A nanobody against a WapI family immunity protein

A tyrosine on a loop, next to an aspartate, marked the site where the starting nanobody was modelled on its target, a WapI family immunity protein from Hymenobacteraceae. All structures and outcomes described here were computed by a predictive model, and none was measured.

Target sequence: MKVQNELKNRTIEVIVAESIKEDYPSYRLEVGLDTEIIKGSFRKHIWISLGDLENFISSLNELDKTRKGQAEIQGMSPGEFTLYFRAIDNLGHLAVGINLLEEDRIANDYSYDIKVEFQVDPTILPSVISDLRKIIE

Starting nanobody: QVQLVESGGGLVQAGGTLKLSCAASGSFFSILLMAWYRQAPGKQRELVASIANDGRIKYADSVKGRFTISKDNAENTLYLRMNSLKPEDTAVYYCKAIVFNPERFLYYWGQGTQVTVSS

In silico complex, binder last:
Amino acid sequence: MKVQNELKNRTIEVIVAESIKEDYPSYRLEVGLDTEIIKGSFRKHIWISLGDLENFISSLNELDKTRKGQAEIQGMSPGEFTLYFRAIDNLGHLAVGINLLEEDRIANDYSYDIKVEFQVDPTILPSVISDLRKIIE
Amino acid sequence: QVQLVESGGGLVQAGGTLKLSCAASGSFFSILLMAWYRQAPGKQRELVASIANDGRIKYADSVKGRFTISKDNAENTLYLRMNSLKPEDTAVYYCKAIVFNPERFLYYWGQGTQVTVSS
Repeated sequence: MKVQNELKNRTIEVIVAESIKEDYPSYRLEVGLDTEIIKGSFRKHIWISLGDLENFISSLNELDKTRKGQAEIQGMSPGEFTLYFRAIDNLGHLAVGINLLEEDRIANDYSYDIKVEFQVDPTILPSVISDLRKIIE
Repeated sequence: QVQLVESGGGLVQAGGTLKLSCAASGSFFSILLMAWYRQAPGKQRELVASIANDGRIKYADSVKGRFTISKDNAENTLYLRMNSLKPEDTAVYYCKAIVFNPERFLYYWGQGTQVTVSS
């Protein structure tokens, strides 16, 4: 899944790197972020469940239909990863956002707390939904 | 570590009812799914029913409509109410838990409880 603004100079990319299909279906994600000031690849242990992915798809369909509210998915580790789409006004404008957090005070010499949001064309929602459904298939 | 302790097995006549319990204890961040499996002599262990942390439930076709899985989240205890028992339900019943420890999936099994259904 790749989400870009109209100028294609801001990008969030999400790739399924690993899948668990049995018992409790879950997906390990790799996240790419490329904006004017922030550029990175986040290959840490971000896991999402099938149930949360289905709920996200349902919320995205409602957002696409109504152009109101927000659709959000969180990673299975609290606070680590959030991806969302939200209505930013009553004129049909939409934003995509991502929150990424790493706290490792013992083993590593780094941490980060990244929050990025940018406007997107709402007509991308059908393709985003289609790409997310393909993860389940 | 997580420990799973099953109880409630025994001998019952066909058409009877039993309620199995599985108590989970120990150190864990979250239990993603708990399940009942069974193994009859000479057969492979098979899923009976499962319940996920989001409330999603799954049953084997052979028990659907007769068995009910439930969970008490406050006590971390899994239940299986078995109605209309048949001799074919005779097996050792095992409790399973899937636990998410940050970044890893861990799988735990109980030691099992015998259910015997006489004709």

Residues are numbered sequentially along each chain, without an antibody numbering scheme. Replacements always refer to the binder. Each trial was compared with the reference, the best design up to that point.

Trial 1 combined S30N and L33Y in CDR1 with N53D in CDR2. S30 had no steady contact, L33 lay against the target's loop tyrosine, Y24, and N53 both touched and hydrogen-bonded to it. The variant was predicted to strengthen binding and became the reference. D53 kept the contacts of N53 and N30 added none, while Y33 reached target D23 with packing and a hydrogen bond. That extra reach may have helped, although no replacement was tested alone.

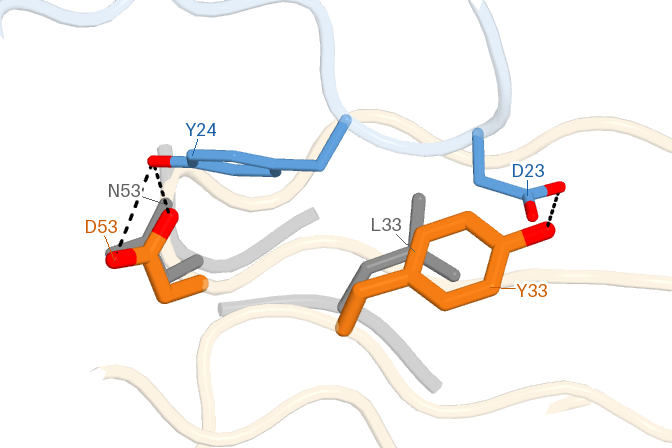
L33Y and N53D beside target D23 and Y24, with old side chains in gray, new ones in orange and target residues in blue. Only one of the repeated predictions is pictured each time, with dashes for its possible hydrogen bonds; a bond that most other predictions lack is treated as absent in the text.

Trial 2 introduced L32Y, R56Q and F100L. L32 had rested on target Y24 and M76, R56 had formed a salt bridge with target E54, and F100 in CDR3 had covered target W47, M76 and S77. By the model, this variant was far less likely to bind, and it was discarded. No reliable pose emerged. Losing an aromatic ring or a charge pair could have been responsible, as could the added bulk at position 32.

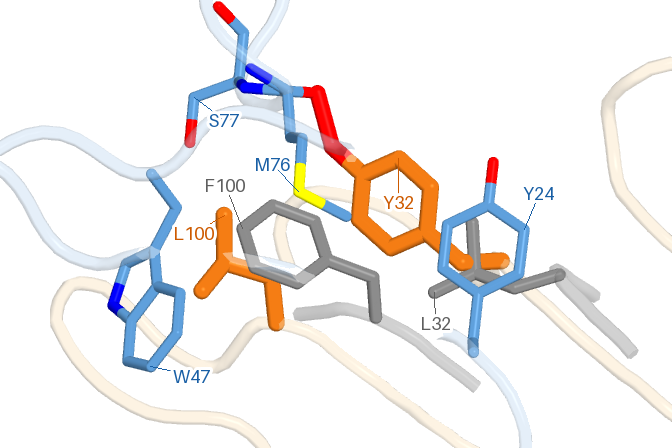
F100L and L32Y with target Y24, W47, M76 and S77.

Trial 3 made the single replacement I98Y in CDR3, where the isoleucine had touched target D23. The change was predicted to be strongly deleterious and was not kept. The model could not place the nanobody with confidence, so no contacts explained the result. The larger ring may have lacked room among the neighbors it had in this sequence.

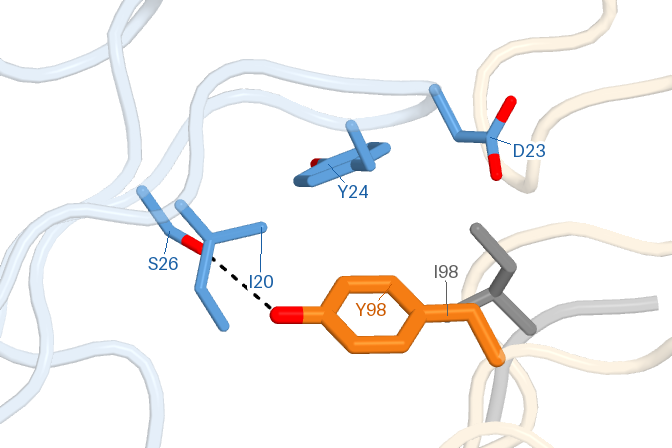
I98Y with target I20, D23, Y24 and S26.

Trial 4 tested F100W alone, at the phenylalanine lying on target W47, M76 and S77. It outperformed the reference in silico and was carried forward. The tryptophan still packed on W47 and M76, and gained hydrogen bonds to S77 and the backbone of M76. An indole offers a broad face and an NH donor, which probably suited this nonpolar patch with its polar edge.

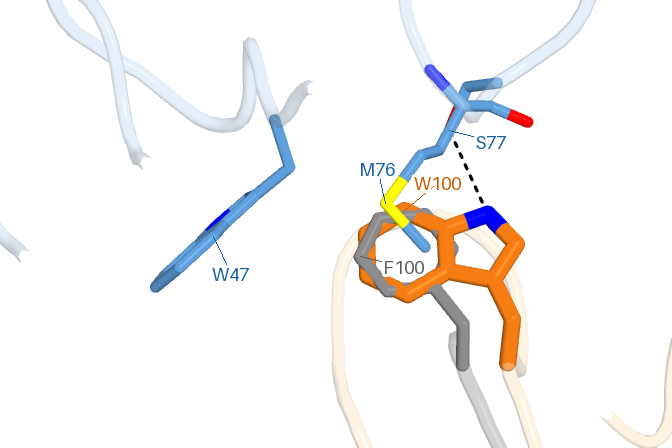
F100W with target W47, M76 and S77.

Trial 5 paired L32K with F105Y. L32 had contacted target Y24 and M76, and the binder's F105 in CDR3 had spanned target I20, S26, W47 and M76. The pair was predicted to diminish binding sharply, and the reference stood. There was no dependable complex to inspect, but both replacements brought polar groups to largely nonpolar contacts, where shedding water may have been costly.

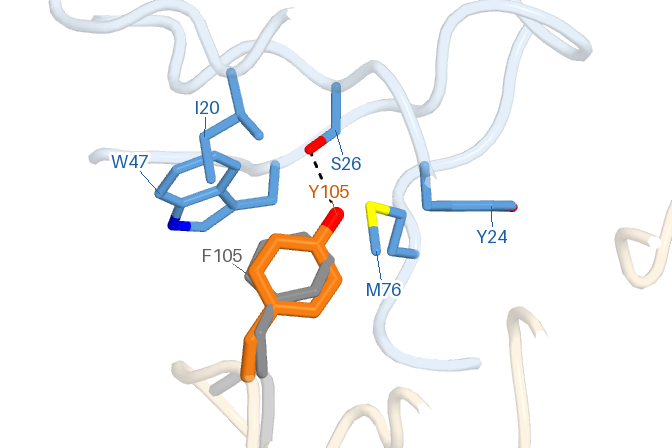
F105Y with target I20, Y24, S26, W47 and M76.

Trial 6 comprised D53F, F105D and Y107S. D53 had hydrogen-bonded to target Y24, F105 had occupied the patch around target W47, and Y107 in CDR3 had lacked a steady partner. The variant underperformed badly in silico and was dropped. Its pose was uncertain. Plausible costs were the loss of a hydrogen-bonding side chain at 53 and a carboxylate facing nonpolar surface at 105.

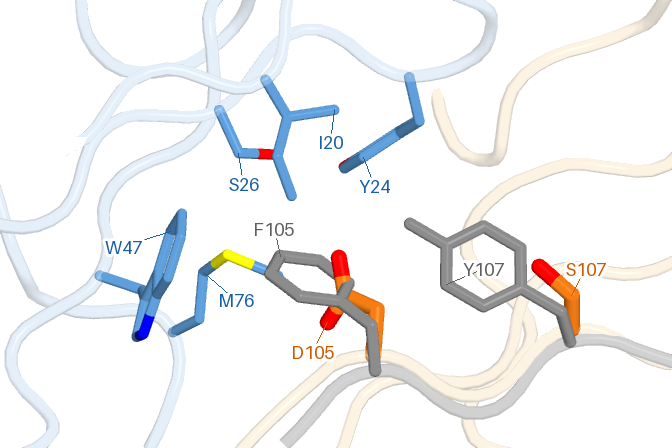
F105D and Y107S laid onto the earlier design's pose, with target I20, Y24, S26, W47 and M76.

Trial 7 brought together L32F, D53Y and F105I. The old residues had met target Y24 and M76, Y24 alone, and the W47 patch, respectively. Predicted binding weakened greatly, so the reference was retained. Again no convincing pose formed. Like the previous trial, this one put a large ring at 53, hinting that a small polar residue fitted better there, but both trials also altered 105.

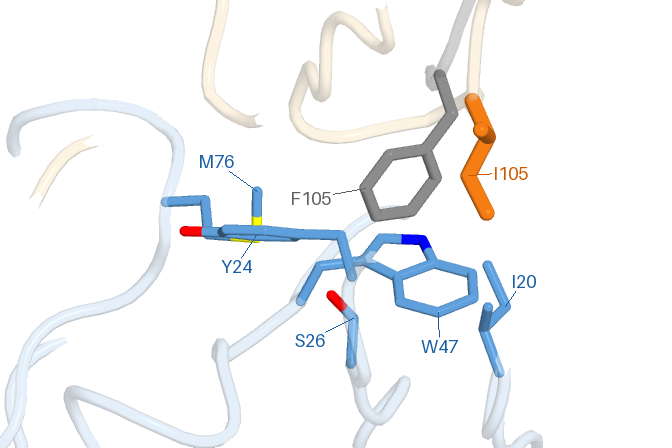
F105I laid onto the earlier design's pose, with target I20, Y24, S26, W47 and M76.

Trial 8 made N101S and F105P in CDR3. N101 had no stable contact, whereas F105 had lain across target I20, S26, W47 and M76. The model rated the variant more likely to bind, and it became the reference. S101 had no partner either and P105 touched only W47, but other contacts shifted. The backbone of binder E103 hydrogen-bonded to target W47, and binder R104 formed a salt bridge with target E18, despite nearing the like charge of target R28. Binder R56 lost its bridge to target E54. Proline restricts the backbone and may have favored a different loop shape, though a contribution from S101 could not be excluded.

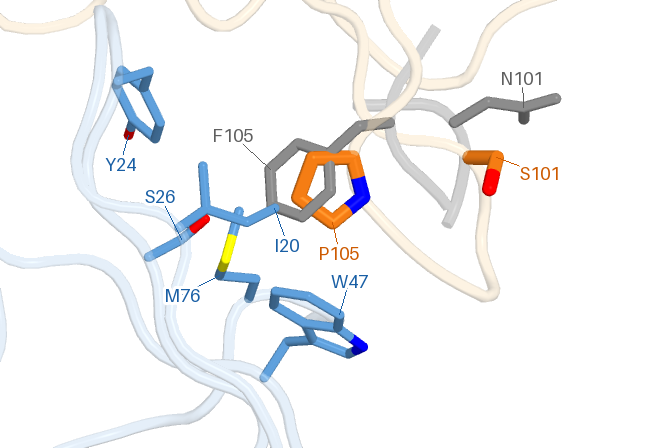
F105P and N101S with target I20, Y24, S26, W47 and M76.

Trial 9 joined Y33F to P102D. Y33 had packed on target D23 and Y24 and hydrogen-bonded to D23, while P102 in CDR3 had only grazed target S77. Together they were predicted to be roughly neutral and were not adopted. F33 kept the packing without the hydrogen bond, and D102 bonded to S77 through both side chain and backbone. Either a gain offset a loss, or neither mattered much.

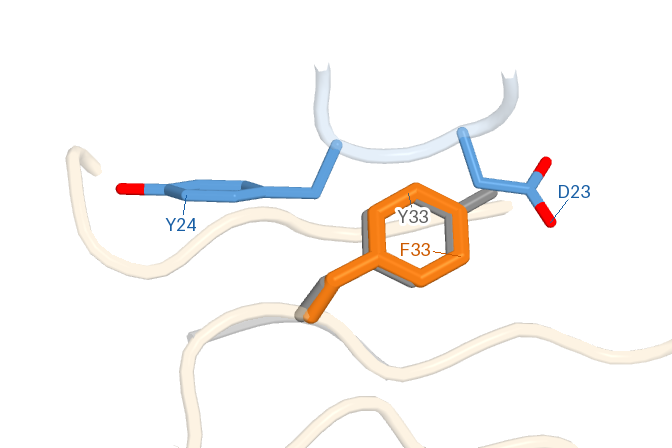
Y33F with target D23 and Y24.

Trial 10 applied W100L and P105M. W100 had packed on target W47 and M76 and hydrogen-bonded to S77, and P105 had touched W47. The variant was much less likely to bind, by the model, and was set aside. It gave no trustworthy pose. A smaller side chain at 100 and a freer backbone at 105 could each have loosened the hold of CDR3.

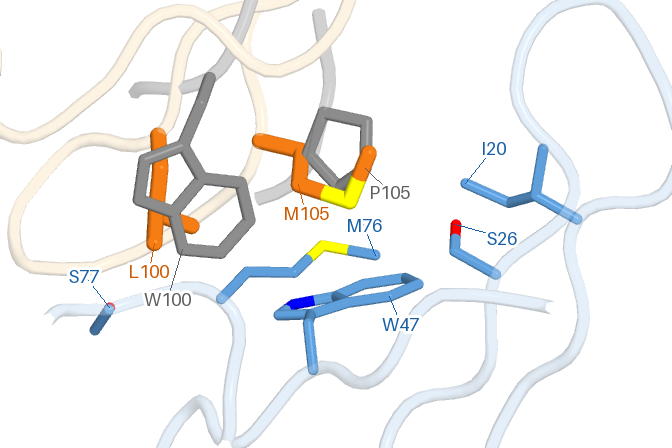
P105M and W100L with target I20, S26, W47, M76 and S77.

Trial 11 combined L32F, I98Y and Y107F. In the reference, L32 touched target Y24 and M76, I98 now touched Y24, and Y107 had come to rest on target I20. The set was predicted to boost binding and was carried forward. F32 kept both partners, Y98 added a hydrogen bond to target S26, and F107 touched D23 as well as I20. Binder E103 gained a salt bridge with target R105, and binder P105 reached target M76. The hydrogen bonds from W100 to target S77 and from E103 to target W47 disappeared, as did the close approach of R104 to target R28. I98Y had been deleterious in trial 3, so context evidently mattered. Replacing the bulky F105 may have made room for the tyrosine.

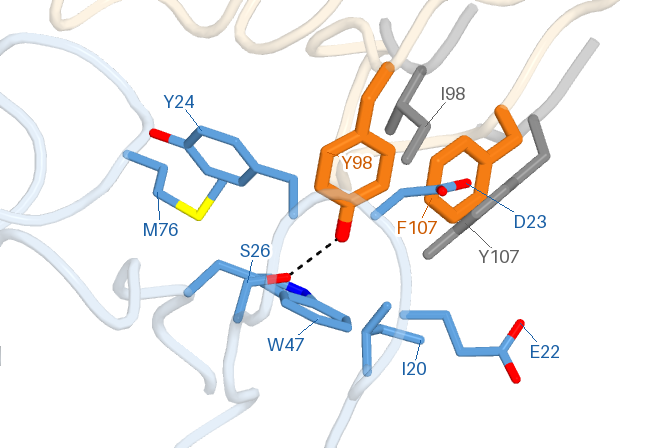
I98Y and Y107F with target I20, E22, D23, Y24, S26, W47 and M76.

Trial 12 made the reversion Y98I, removing the tyrosine that touched target Y24 and bonded to S26. This was predicted to weaken binding, and Y98 stayed. The isoleucine still met Y24 but made no bond to S26. Binder E103 traded its bridge with target R105 for the backbone bond to W47, and F107 lost touch with target D23. This single change showed that the model preferred tyrosine in this background, perhaps for both its hydroxyl and its support of neighboring contacts.

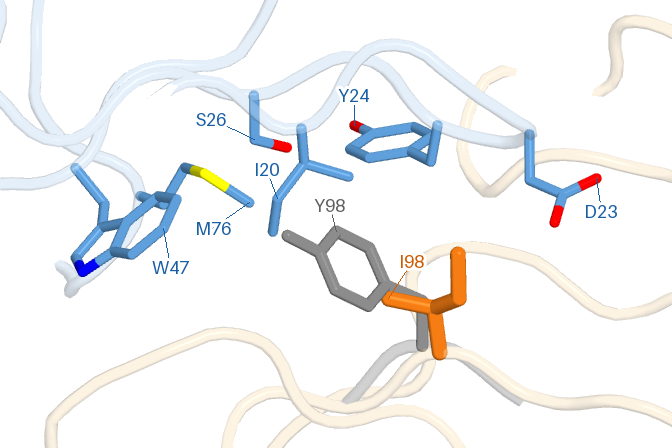
Y98I with target I20, D23, Y24, S26, W47 and M76.

Trial 13 introduced Y33L, Y98G and R104L. The two tyrosines had flanked target Y24, bonding to D23 and S26 respectively, and R104 had paired with target E18 while lying on W47. The combination was predicted to be severely deleterious and was rejected. No credible pose remained. Three polar interactions and two rings had been removed at once, so the cost could not be apportioned.

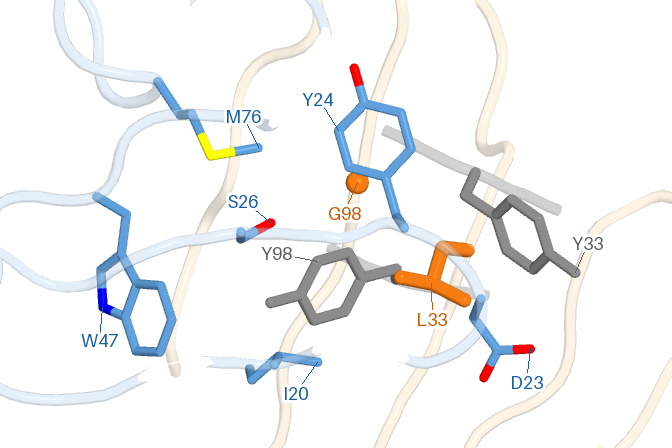
Y33L and Y98G with target I20, D23, Y24, S26, W47 and M76.

Trial 14 tested N30M with R104N. N30 had brushed target M76 and P78, and R104 had engaged target E18 and W47. The variant underperformed in silico, leaving the reference in place. M30 hardly met M76, N104 hydrogen-bonded to W47, and binder E103 gained packing and a backbone hydrogen bond with target H45. These contacts apparently did not make up for the lost salt bridge.

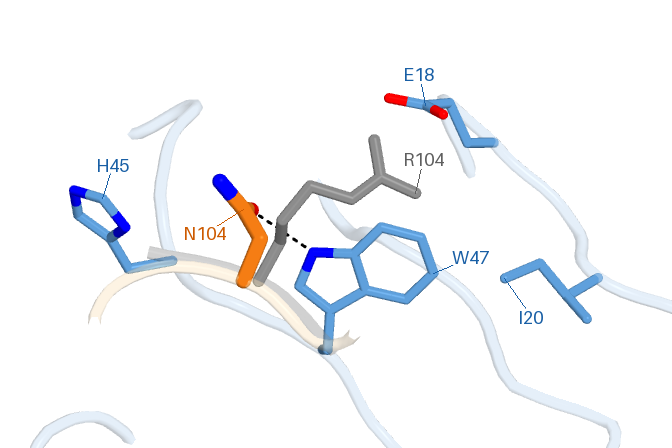
R104N with target E18, I20, H45 and W47.

Trial 15 consisted of Y98L, W100F and E103G. Y98 had contacted target Y24 and S26, W100 had covered target W47, M76 and S77, and E103 had paired with target R105. The model predicted diminished binding, and the variant was not kept. L98 retained only Y24, F100 kept the same packing partners with a smaller ring, and G103 merely skimmed W47. The decline agreed with trials 4 and 12, though the lost charge pair may also have contributed.

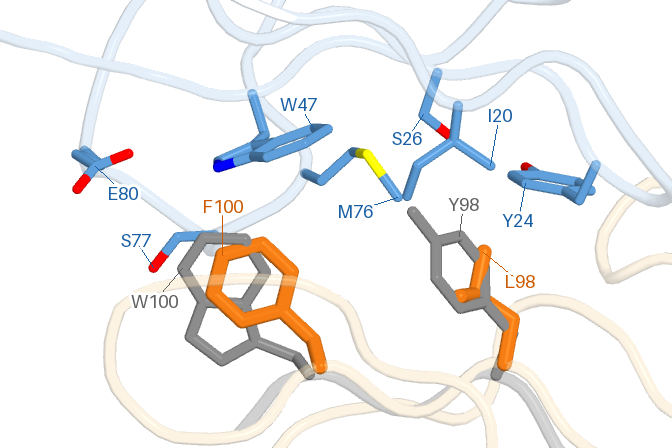
W100F and Y98L with target I20, Y24, S26, W47, M76, S77 and E80.

The best design overall came from trial 11 and carried S30N, L32F, L33Y, N53D, I98Y, F100W, N101S, F105P and Y107F. It far outperformed the starting nanobody in silico, with a confidently modelled interface.

Final nanobody: QVQLVESGGGLVQAGGTLKLSCAASGSFFNIFYMAWYRQAPGKQRELVASIADDGRIKYADSVKGRFTISKDNAENTLYLRMNSLKPEDTAVYYCKAYVWSPERPLFYWGQGTQVTVSS

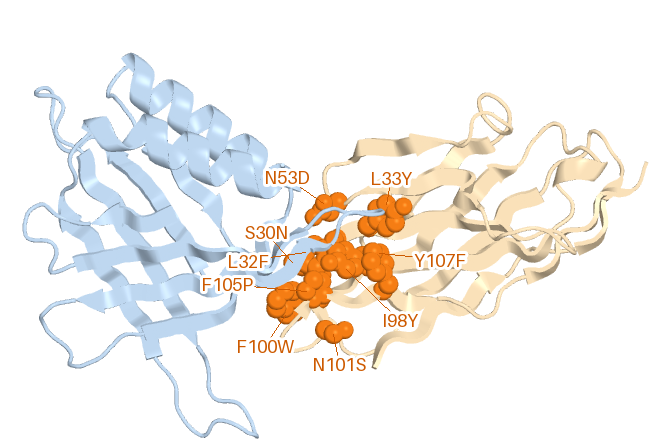
The final complex, with the target in pale blue, the binder in pale orange and side chains that differ from the start as orange spheres.

The predictions favored a binder that surrounded target Y24 with aromatic rings at 32, 33 and 98, alongside A52 and a small hydrogen-bonding residue at 53. Target D23 was held by the binder's Y33, Y37 and K96, the last two never varied. The patch at target W47 and M76 favored tryptophan at 100 and, less certainly, proline at 105, with F107 covering nearby target I20. Complementary charges completed the modelled interface, binder R104 facing target E18 and binder E103 facing target R105. Single replacements supported only W100 and Y98, and the tyrosine was favored only after other changes that included F105P. On evidence from combined replacements, the features to avoid were leucine at 100, large rings at 53, charged or hydroxyl-bearing side chains at 32 and 105, and loss of the arginine at 104.